The target is a DUF2285 domain-containing protein from Sphingobium sp. CAP-1, and the sequence used may represent a single domain. The site lies on its helices and on loops at both ends of the chain.

Target sequence: MIALDALAPHGYDVGDYDRRHLALYAAILDAADQGRPWREAAGDIMKLDVARDDAEACWQSHLDRARWIIGDGLGSAIAAFGVRPEGRHLTAD

The binder is a nanobody with three variable loops, CDR1 to CDR3, numbered sequentially rather than by an antibody scheme.

Starting sequence: QVQLQESGGGLVQPGGSLRLSCAASGRTFSNYPMSWFRQAPGKEREFVAVATASSPRAFYADSVQGRFTVSRDDAKNTVYLQMNSLKPEDTAVYYCAIYDYSSSSSGYGYWGQGTQVTVSS

Backbone model:
Amino acid sequence: MIALDALAPHGYDVGDYDRRHLALYAAILDAADQGRPWREAAGDIMKLDVARDDAEACWQSHLDRARWIIGDGLGSAIAAFGVRPEGRHLTAD
Amino acid sequence: QVQLQESGGGLVQPGGSLRLSCAASGRTFSNYPMSWFRQAPGKEREFVAVATASSPRAFYADSVQGRFTVSRDDAKNTVYLQMNSLKPEDTAVYYCAIYDYSSSSSGYGYWGQGTQVTVSS
């Protein structure tokens, strides 16, 4: 159903993984907007074992991906990737 | 008990418009993303749109971007899908779904029964 990879995709195109996880991305964005600590949000929303060494990277990669897709916070993600992604505007024109 | 009920489907000509509603009952979902999916005959169910709760933003499938608008009325516990410039390929049963992360498993915890949209000349 909703299987999570250890890290969200890094590519410049919205792919099949992203399309299957858009609602998860929405929940992650809501939690970040609400100021929830990442350990609480990752545990609740993604069901991660937040004591694992890879939990924070999993959380952060999916948050970064969601922000990239919606056009939020692209400056930080663009600096990491070195190019401006062809963003999807997920609002009506 | 939680129930989601879609309404507003019907038969419409290409280029026409419809507005779908999904009323949730049994629980308040003002802090949860609310989504629309669709399934055409012989195809897998596909994502259409999702509305975030806290900062009103939306994600859309490529095929509907610019034509469909998702919105919500949290006082009525309801999500809407405004569908404009409808095409025959939009013909499907449309489902609303709510991502319920409060359960022990992640994923869409709640689904409606669906409402048929048929776009035909």

All structures and outcomes here are computed, and none has been checked by experiment. The starting design has no reliable predicted pose on the target. It serves as the current lead until an edited version outperforms it.

The first trial changes threonine 52 to serine and serine 54 to glycine, both in CDR2, and gives a poorer predicted binder. Neither version docks convincingly, so contacts cannot explain the difference.

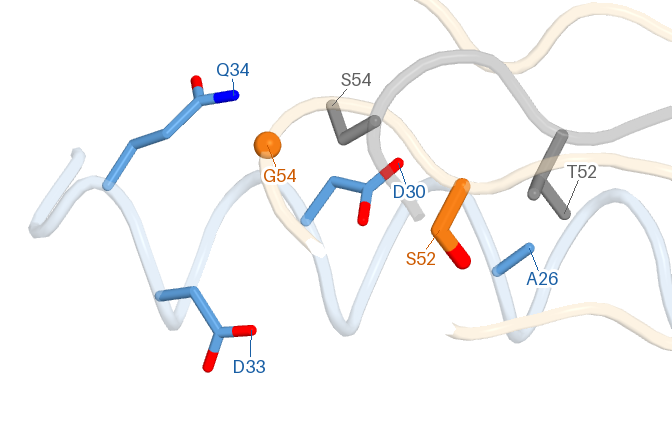
Threonine 52 to serine and serine 54 to glycine near target Ala26, Asp30, Asp33 and Gln34, with old side chains gray, new ones orange and target residues blue. Here and below, any dashes link polar atoms that lie close in one sampled model; only those that persist from model to model count as bonds in the text.

Changing proline 56 to arginine in CDR2 and tyrosine 101 to serine in CDR3 is predicted to be highly advantageous. A defined pose appears, in which binder Ser101 hydrogen-bonds to the backbone of target Asp44 and Ile45 and packs against Ile45. Arg56 finds no consistent partner. A small hydroxyl side chain may reach that backbone where a bulky ring cannot, although removing proline could also help by freeing CDR2. This design becomes the current lead.

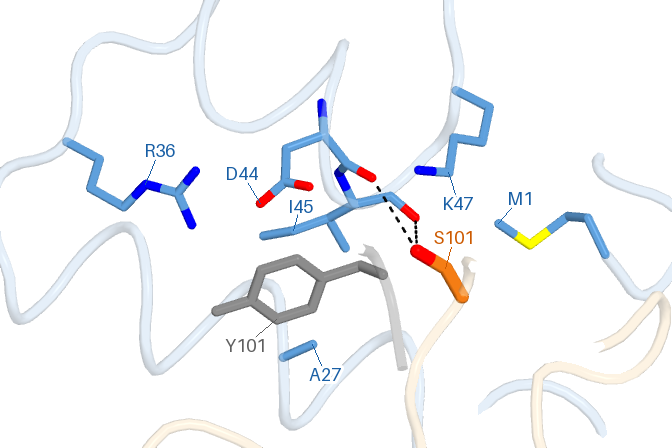
Tyrosine 101 to serine, shown with target Met1, Ala27, Asp44, Ile45 and Lys47.

Next come arginine 57 to tyrosine in CDR2 and serine 105 to arginine in CDR3, yielding a better predicted binder. Position 57 gives up a salt bridge to target Asp72, but keeps its packing on Ile70 and adds Leu29, two hydrophobic residues well suited to an aromatic ring. Position 105 retains its backbone hydrogen bonds to target Met1 and Ile2.

The pose also moves. Binder Arg56 gains a salt bridge to target Asp33, while binder Ser55 loses its bonds to target Asp30. Binder Asp62 trades a salt bridge with target Arg19 for packing on Thr91, close to the like charge of Asp93. The gain cannot be assigned to one edit, and both enter the current lead.

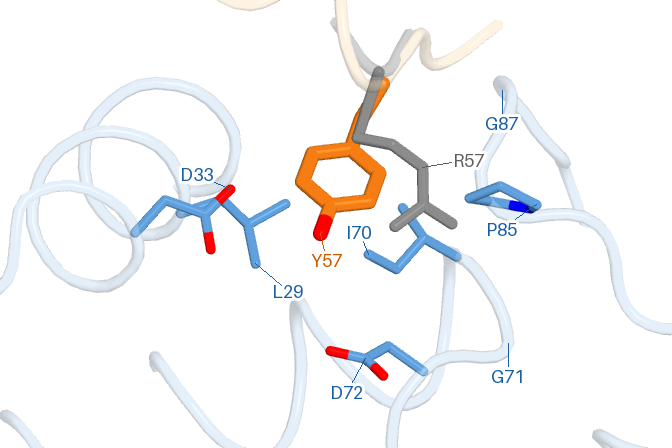
Arginine 57 to tyrosine, shown with target Leu29, Asp33, Ile70 and Asp72.

In CDR2, alanine 58 to serine together with phenylalanine 59 to tyrosine is predicted to be severely damaging, and no dependable pose remains. Binder Ala58 only grazes target Arg88, whereas Phe59 nestles among target Leu22, Tyr25, Ala26, Leu29, Ile69 and Ile70. Burying a hydroxyl in such nonpolar surroundings is a plausible cause, though neither edit is tested alone.

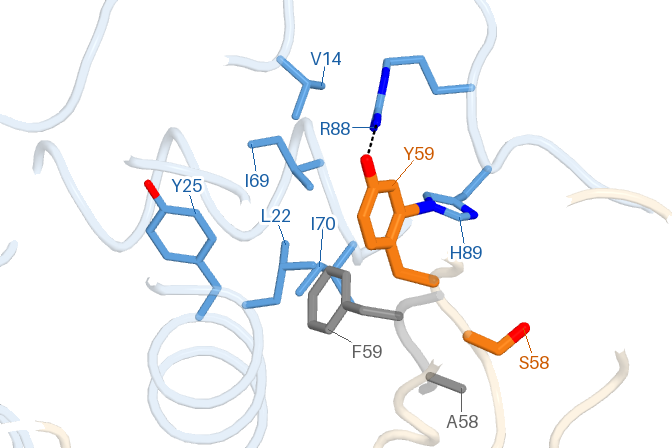
Alanine 58 to serine and phenylalanine 59 to tyrosine, shown with target Leu22, Tyr25, Ile69, Ile70 and Arg88.

Serine 54 to arginine, paired with tyrosine 57 to histidine, makes a much poorer predicted binder with no settled pose. In the current lead, Ser54 bonds to target Asp30 through both backbone and side chain. Arginine complements that charge but may be too long for so close a contact, and histidine offers target Leu29 and Ile70 a smaller, more polar ring.

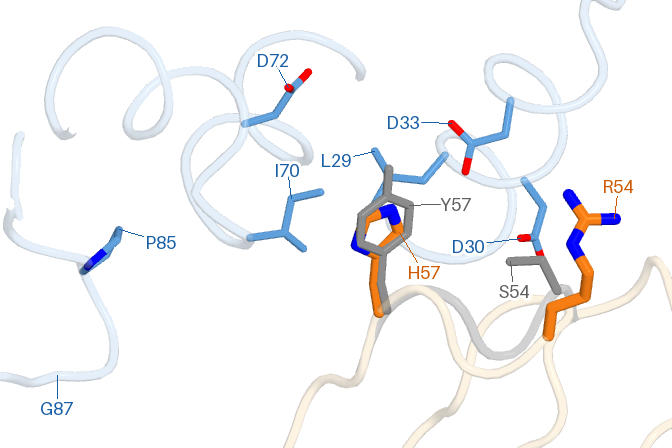
Serine 54 to arginine and tyrosine 57 to histidine, shown with target Leu29, Asp30, Asp33 and Ile70.

Tried alone, serine 54 to glycine is predicted to be very damaging. The nanobody no longer docks reliably. Glycine removes the hydroxyl that bonds to target Asp30 and makes the loop more flexible, so serine probably supplies both a bond and some local order.

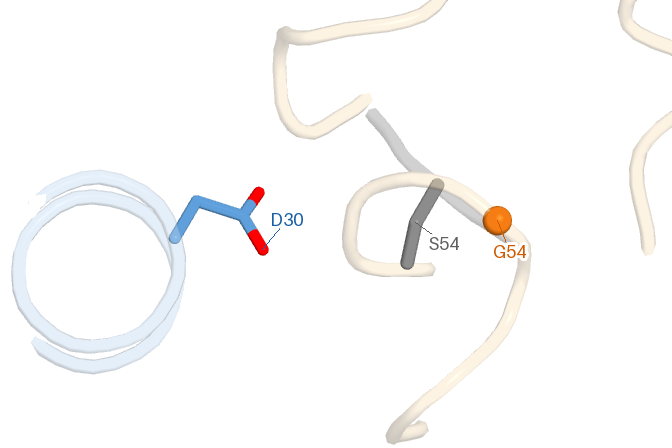
Serine 54 to glycine beside target Asp30.

Two CDR3 edits, serine 102 to tryptophan and tyrosine 108 to tryptophan, produce a far poorer predicted binder. Position 102 loses its hydrogen bond to target Lys47 and finds no replacement. Position 108 goes from brushing target Ala23 to packing on it and Ile2. However, the pose shifts, separating binder Val50, Tyr57 and Phe59 from target Leu22, Leu29 and Ile69, respectively. The added bulk seems to gain packing in CDR3 at the expense of CDR2.

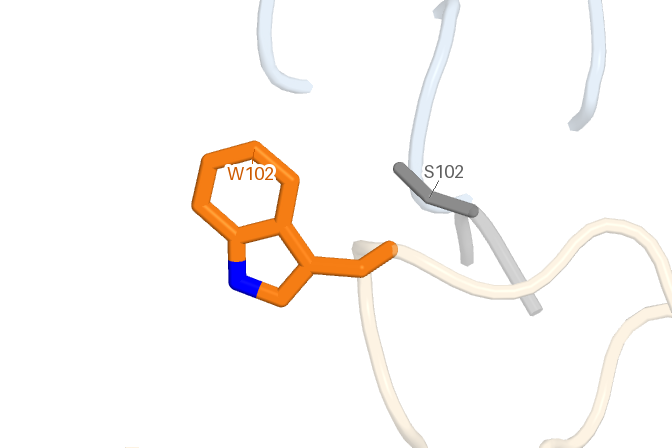
Serine 102 to tryptophan, with the old binder overlaid on the new pose and no target residue near enough to draw.

The combination of alanine 53 to proline and tyrosine 57 to asparagine in CDR2 is predicted to be damaging. Proline lacks an amide hydrogen and cannot donate the backbone bond that Ala53 makes to target Asp30. Binder Asn57 bonds to target Asp30 and Asp33 but abandons Leu29 and Ile70. As the pose adjusts, binder Tyr32 and Phe47 pick up target Lys47 and Val83, while binder Val50 leaves target Leu22. The new contacts apparently fail to repay the losses.

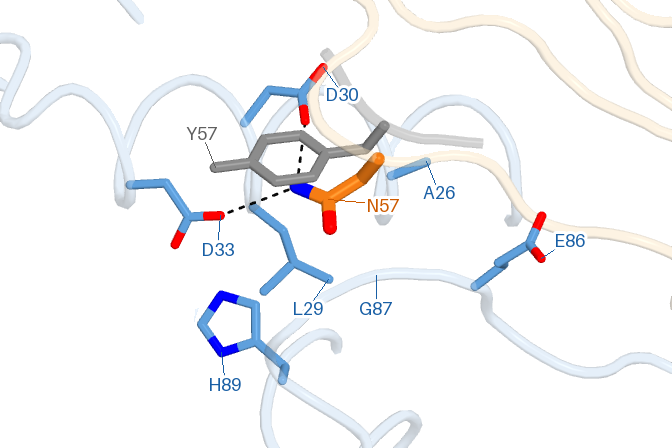
Tyrosine 57 to asparagine near target Ala26, Leu29, Asp30 and Asp33, with the old binder overlaid on the new pose.

With valine 50 to leucine in CDR2, the design is a poorer predicted binder. Valine touches target Leu22, Ala23 and Ala26, whereas leucine keeps only the alanines. The pose shifts, and binder Phe59 loses target Tyr25 and Leu29, while binder Asp62 loses target Thr91. The longer side chain may prop the surfaces apart.

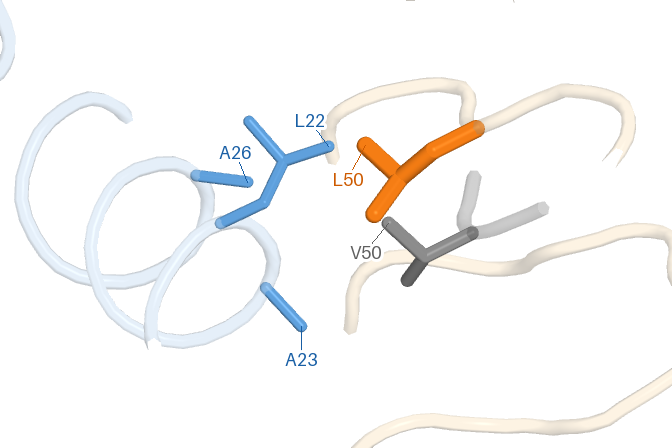
Valine 50 to leucine, shown with target Leu22, Ala23 and Ala26.

Changing alanine 53 to asparagine in CDR2 and tyrosine 99 to leucine in CDR3 is predicted to be strongly damaging, leaving the pose uncertain. Binder Tyr99 lies across target Ala23, Leu24 and Ala27, a surface that leucine may cover less well. Asparagine might also crowd the backbone bond from position 53 to target Asp30.

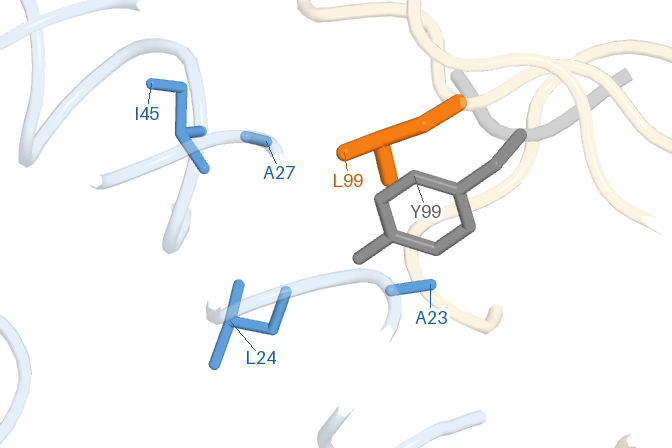
Tyrosine 99 to leucine, shown with target Ala23, Leu24, Ala27 and Ile45.

At the same positions, alanine 53 to arginine and tyrosine 99 to isoleucine give a much poorer predicted binder, again without a credible pose. Placing a positive charge near target Asp30 does not rescue the design. Both trials enlarge residue 53 and remove the ring at 99, so either change could be responsible.

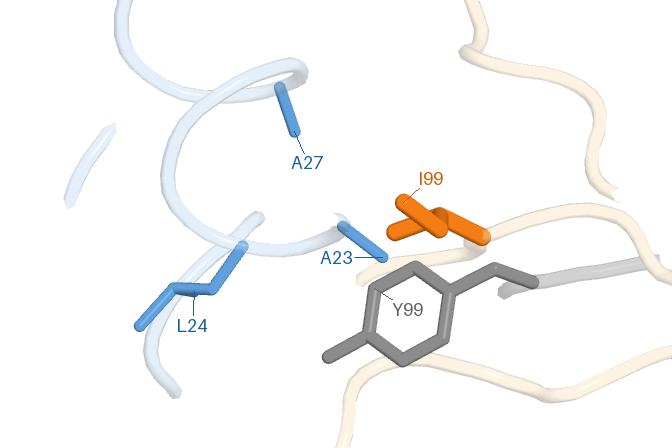
Tyrosine 99 to isoleucine, shown with target Ala23, Leu24 and Ala27.

In CDR1, proline 33 to isoleucine is predicted to be damaging. Its packing moves from target Ala26 and Ala27 to Ala23 and Ala27, and the pose changes. Binder Thr52 and Tyr57 gain contacts with target Asp30 and Asp33, respectively, but binder Ala53 and Ser54 lose their backbone bonds to Asp30, and binder Phe59 slips off target Leu29. The compact, rigid proline may help seat the neighboring CDR2.

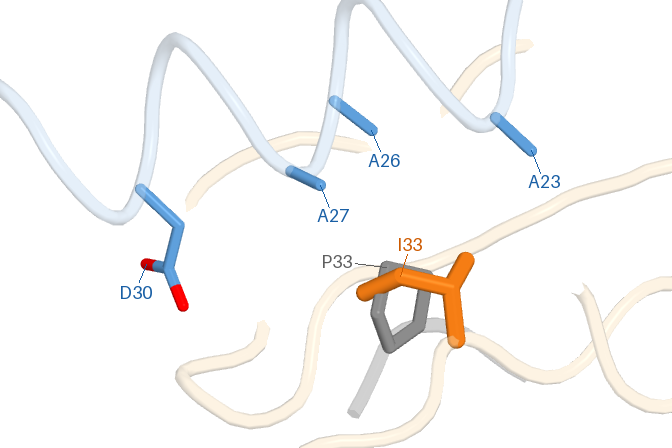
Proline 33 to isoleucine, shown with target Ala23, Ala26, Ala27 and Asp30.

When proline 33 to isoleucine is joined by serine 106 to glycine in CDR3, the result is a far poorer predicted binder that lacks a clear pose. Binder Ser106 makes only glancing contact with target Ile2, so contacts say little about the further decline. Glycine may loosen CDR3 in an already weakened design.

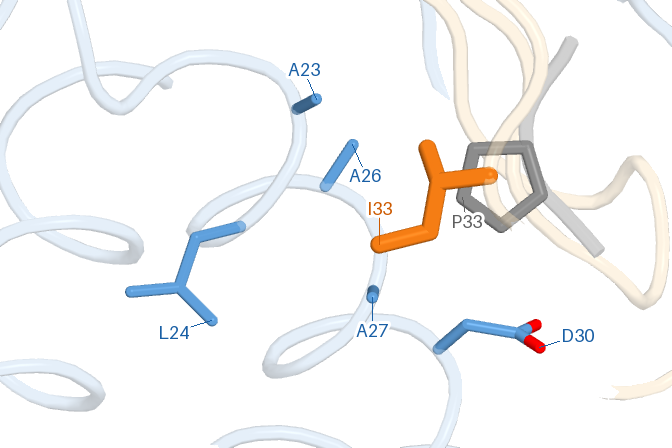
Proline 33 to isoleucine, shown with target Ala23, Leu24, Ala26, Ala27 and Asp30.

Serine 102 to glycine with arginine 105 to threonine, both in CDR3, is predicted to be heavily damaging. The hydrogen bond from position 102 to target Lys47 disappears, as do the backbone bonds from 105 to target Met1 and Ile2. The shifted pose gains contacts with target Arg19, Ala23 and Gln34, but binder Val50 loses target Leu22, and binder Ser54 loses its backbone bond to target Asp30. Since both serine and arginine at 105 support the backbone pairing, its loss may reflect altered loop shape.

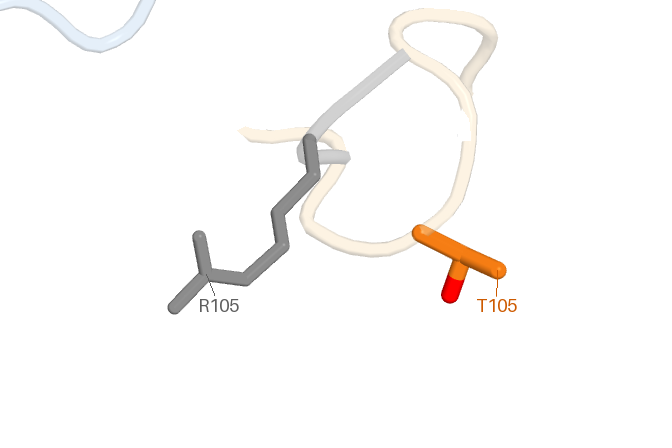
Arginine 105 to threonine, with the old binder overlaid on the new pose and no target residue within drawing range.

On its own, threonine 52 to serine is predicted to be advantageous. Serine keeps the packing on target Ala26 and adds a hydrogen bond to Asp30, perhaps because losing a methyl group lets the hydroxyl turn toward the acid. Binder Tyr57 now also packs on target Asp30 and Asp33 and bonds to the latter. These gains appear to outweigh the contacts that binder Pro33, Tyr99 and Ser101 lose with target Ala26, Ala27 and Asp44, respectively. This edit, earlier tried only alongside glycine 54 in the starting design, joins the current lead.

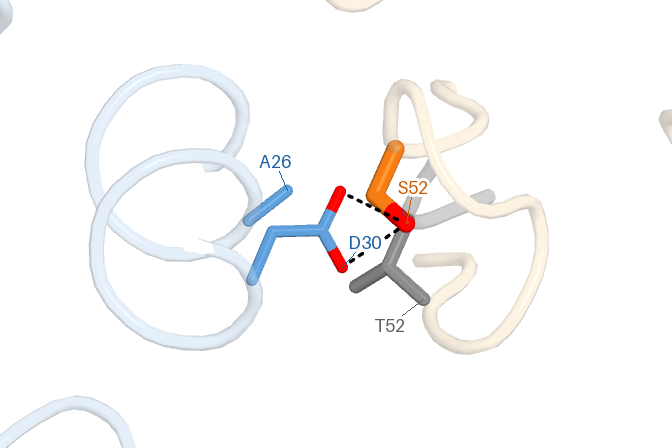
Threonine 52 to serine beside target Ala26 and Asp30.

Changing serine 52 to lysine creates a much poorer predicted binder, with no trustworthy pose. Lysine could in principle pair with target Asp30, but the space beside target Ala26 probably admits only a short side chain.

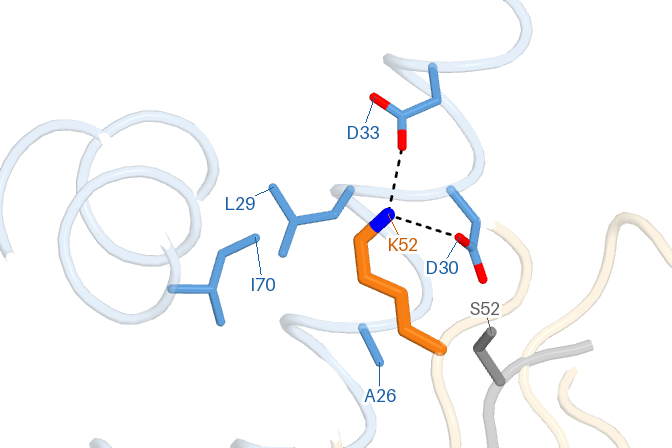
Serine 52 to lysine, shown with target Ala26, Leu29, Asp30, Asp33 and Ile70.

Tyrosine 57 to serine in CDR2, combined with serine 104 to alanine in CDR3, is predicted to be severely damaging, and docking becomes unreliable. Serine is too small to span target Leu29, Asp30, Asp33 and Ile70 as the tyrosine does. Binder Ser104 bonds to target Ile2 through its backbone, which alanine could also do. The lost ring is therefore the likelier cause, though it is not isolated.

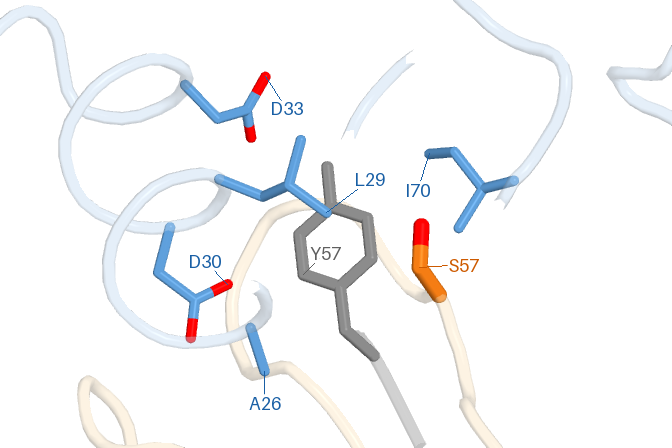
Tyrosine 57 to serine, shown with target Ala26, Leu29, Asp30, Asp33 and Ile70.

The best design overall carries threonine 52 to serine, proline 56 to arginine, arginine 57 to tyrosine, tyrosine 101 to serine and serine 105 to arginine. It is a far better predicted binder than the start, with a confidently modelled interface.

Final sequence: QVQLQESGGGLVQPGGSLRLSCAASGRTFSNYPMSWFRQAPGKEREFVAVASASSRYAFYADSVQGRFTVSRDDAKNTVYLQMNSLKPEDTAVYYCAIYDSSSSRSGYGYWGQGTQVTVSS

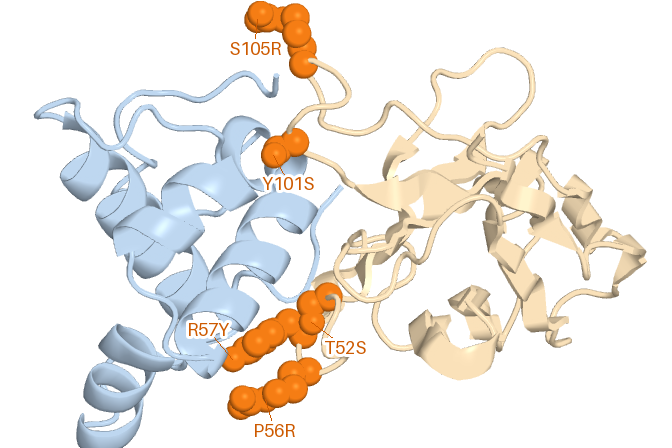
The final complex, with the target pale blue, the binder pale orange and side chains that differ from the start as orange spheres.

For this target, the predictions favor close hydrophobic packing bordered by short hydrogen bonds. Binder Phe59 covers target Leu22, Tyr25, Ala26, Ile69 and Ile70, while binder Tyr99 covers target Ile2, Ala23 and Leu24. Compact Pro33 and Val50 fit against the same target helix, and framework Phe47 adds packing on target Leu22. At binder position 57, tyrosine serves a mixed surface, its ring meeting target Leu29 and Ile70 and its hydroxyl suiting Asp33, which also pairs with binder Arg56.

Target Asp30 is best met by small binder residues, with serines at 52 and 54 and an available backbone amide at 53. In CDR3, Ser101, Ser104 and Arg105 form backbone bonds with target Ile2 and Ala3, and Ser101 also bonds to the backbone of target Ile45. Framework Tyr60, Asp62 and Gln65 meet target Leu90 to Ala92.

Single edits argue against larger side chains at binder positions 33, 50 and 52, and against glycine at 54. With less certainty, paired edits discourage losing the rings at 57 and 99, adding a hydroxyl at 59, or replacing Ala53 or Ser102. Throughout, the predictions favor a close fit over added bulk or an opposite charge on a long side chain in a tight space.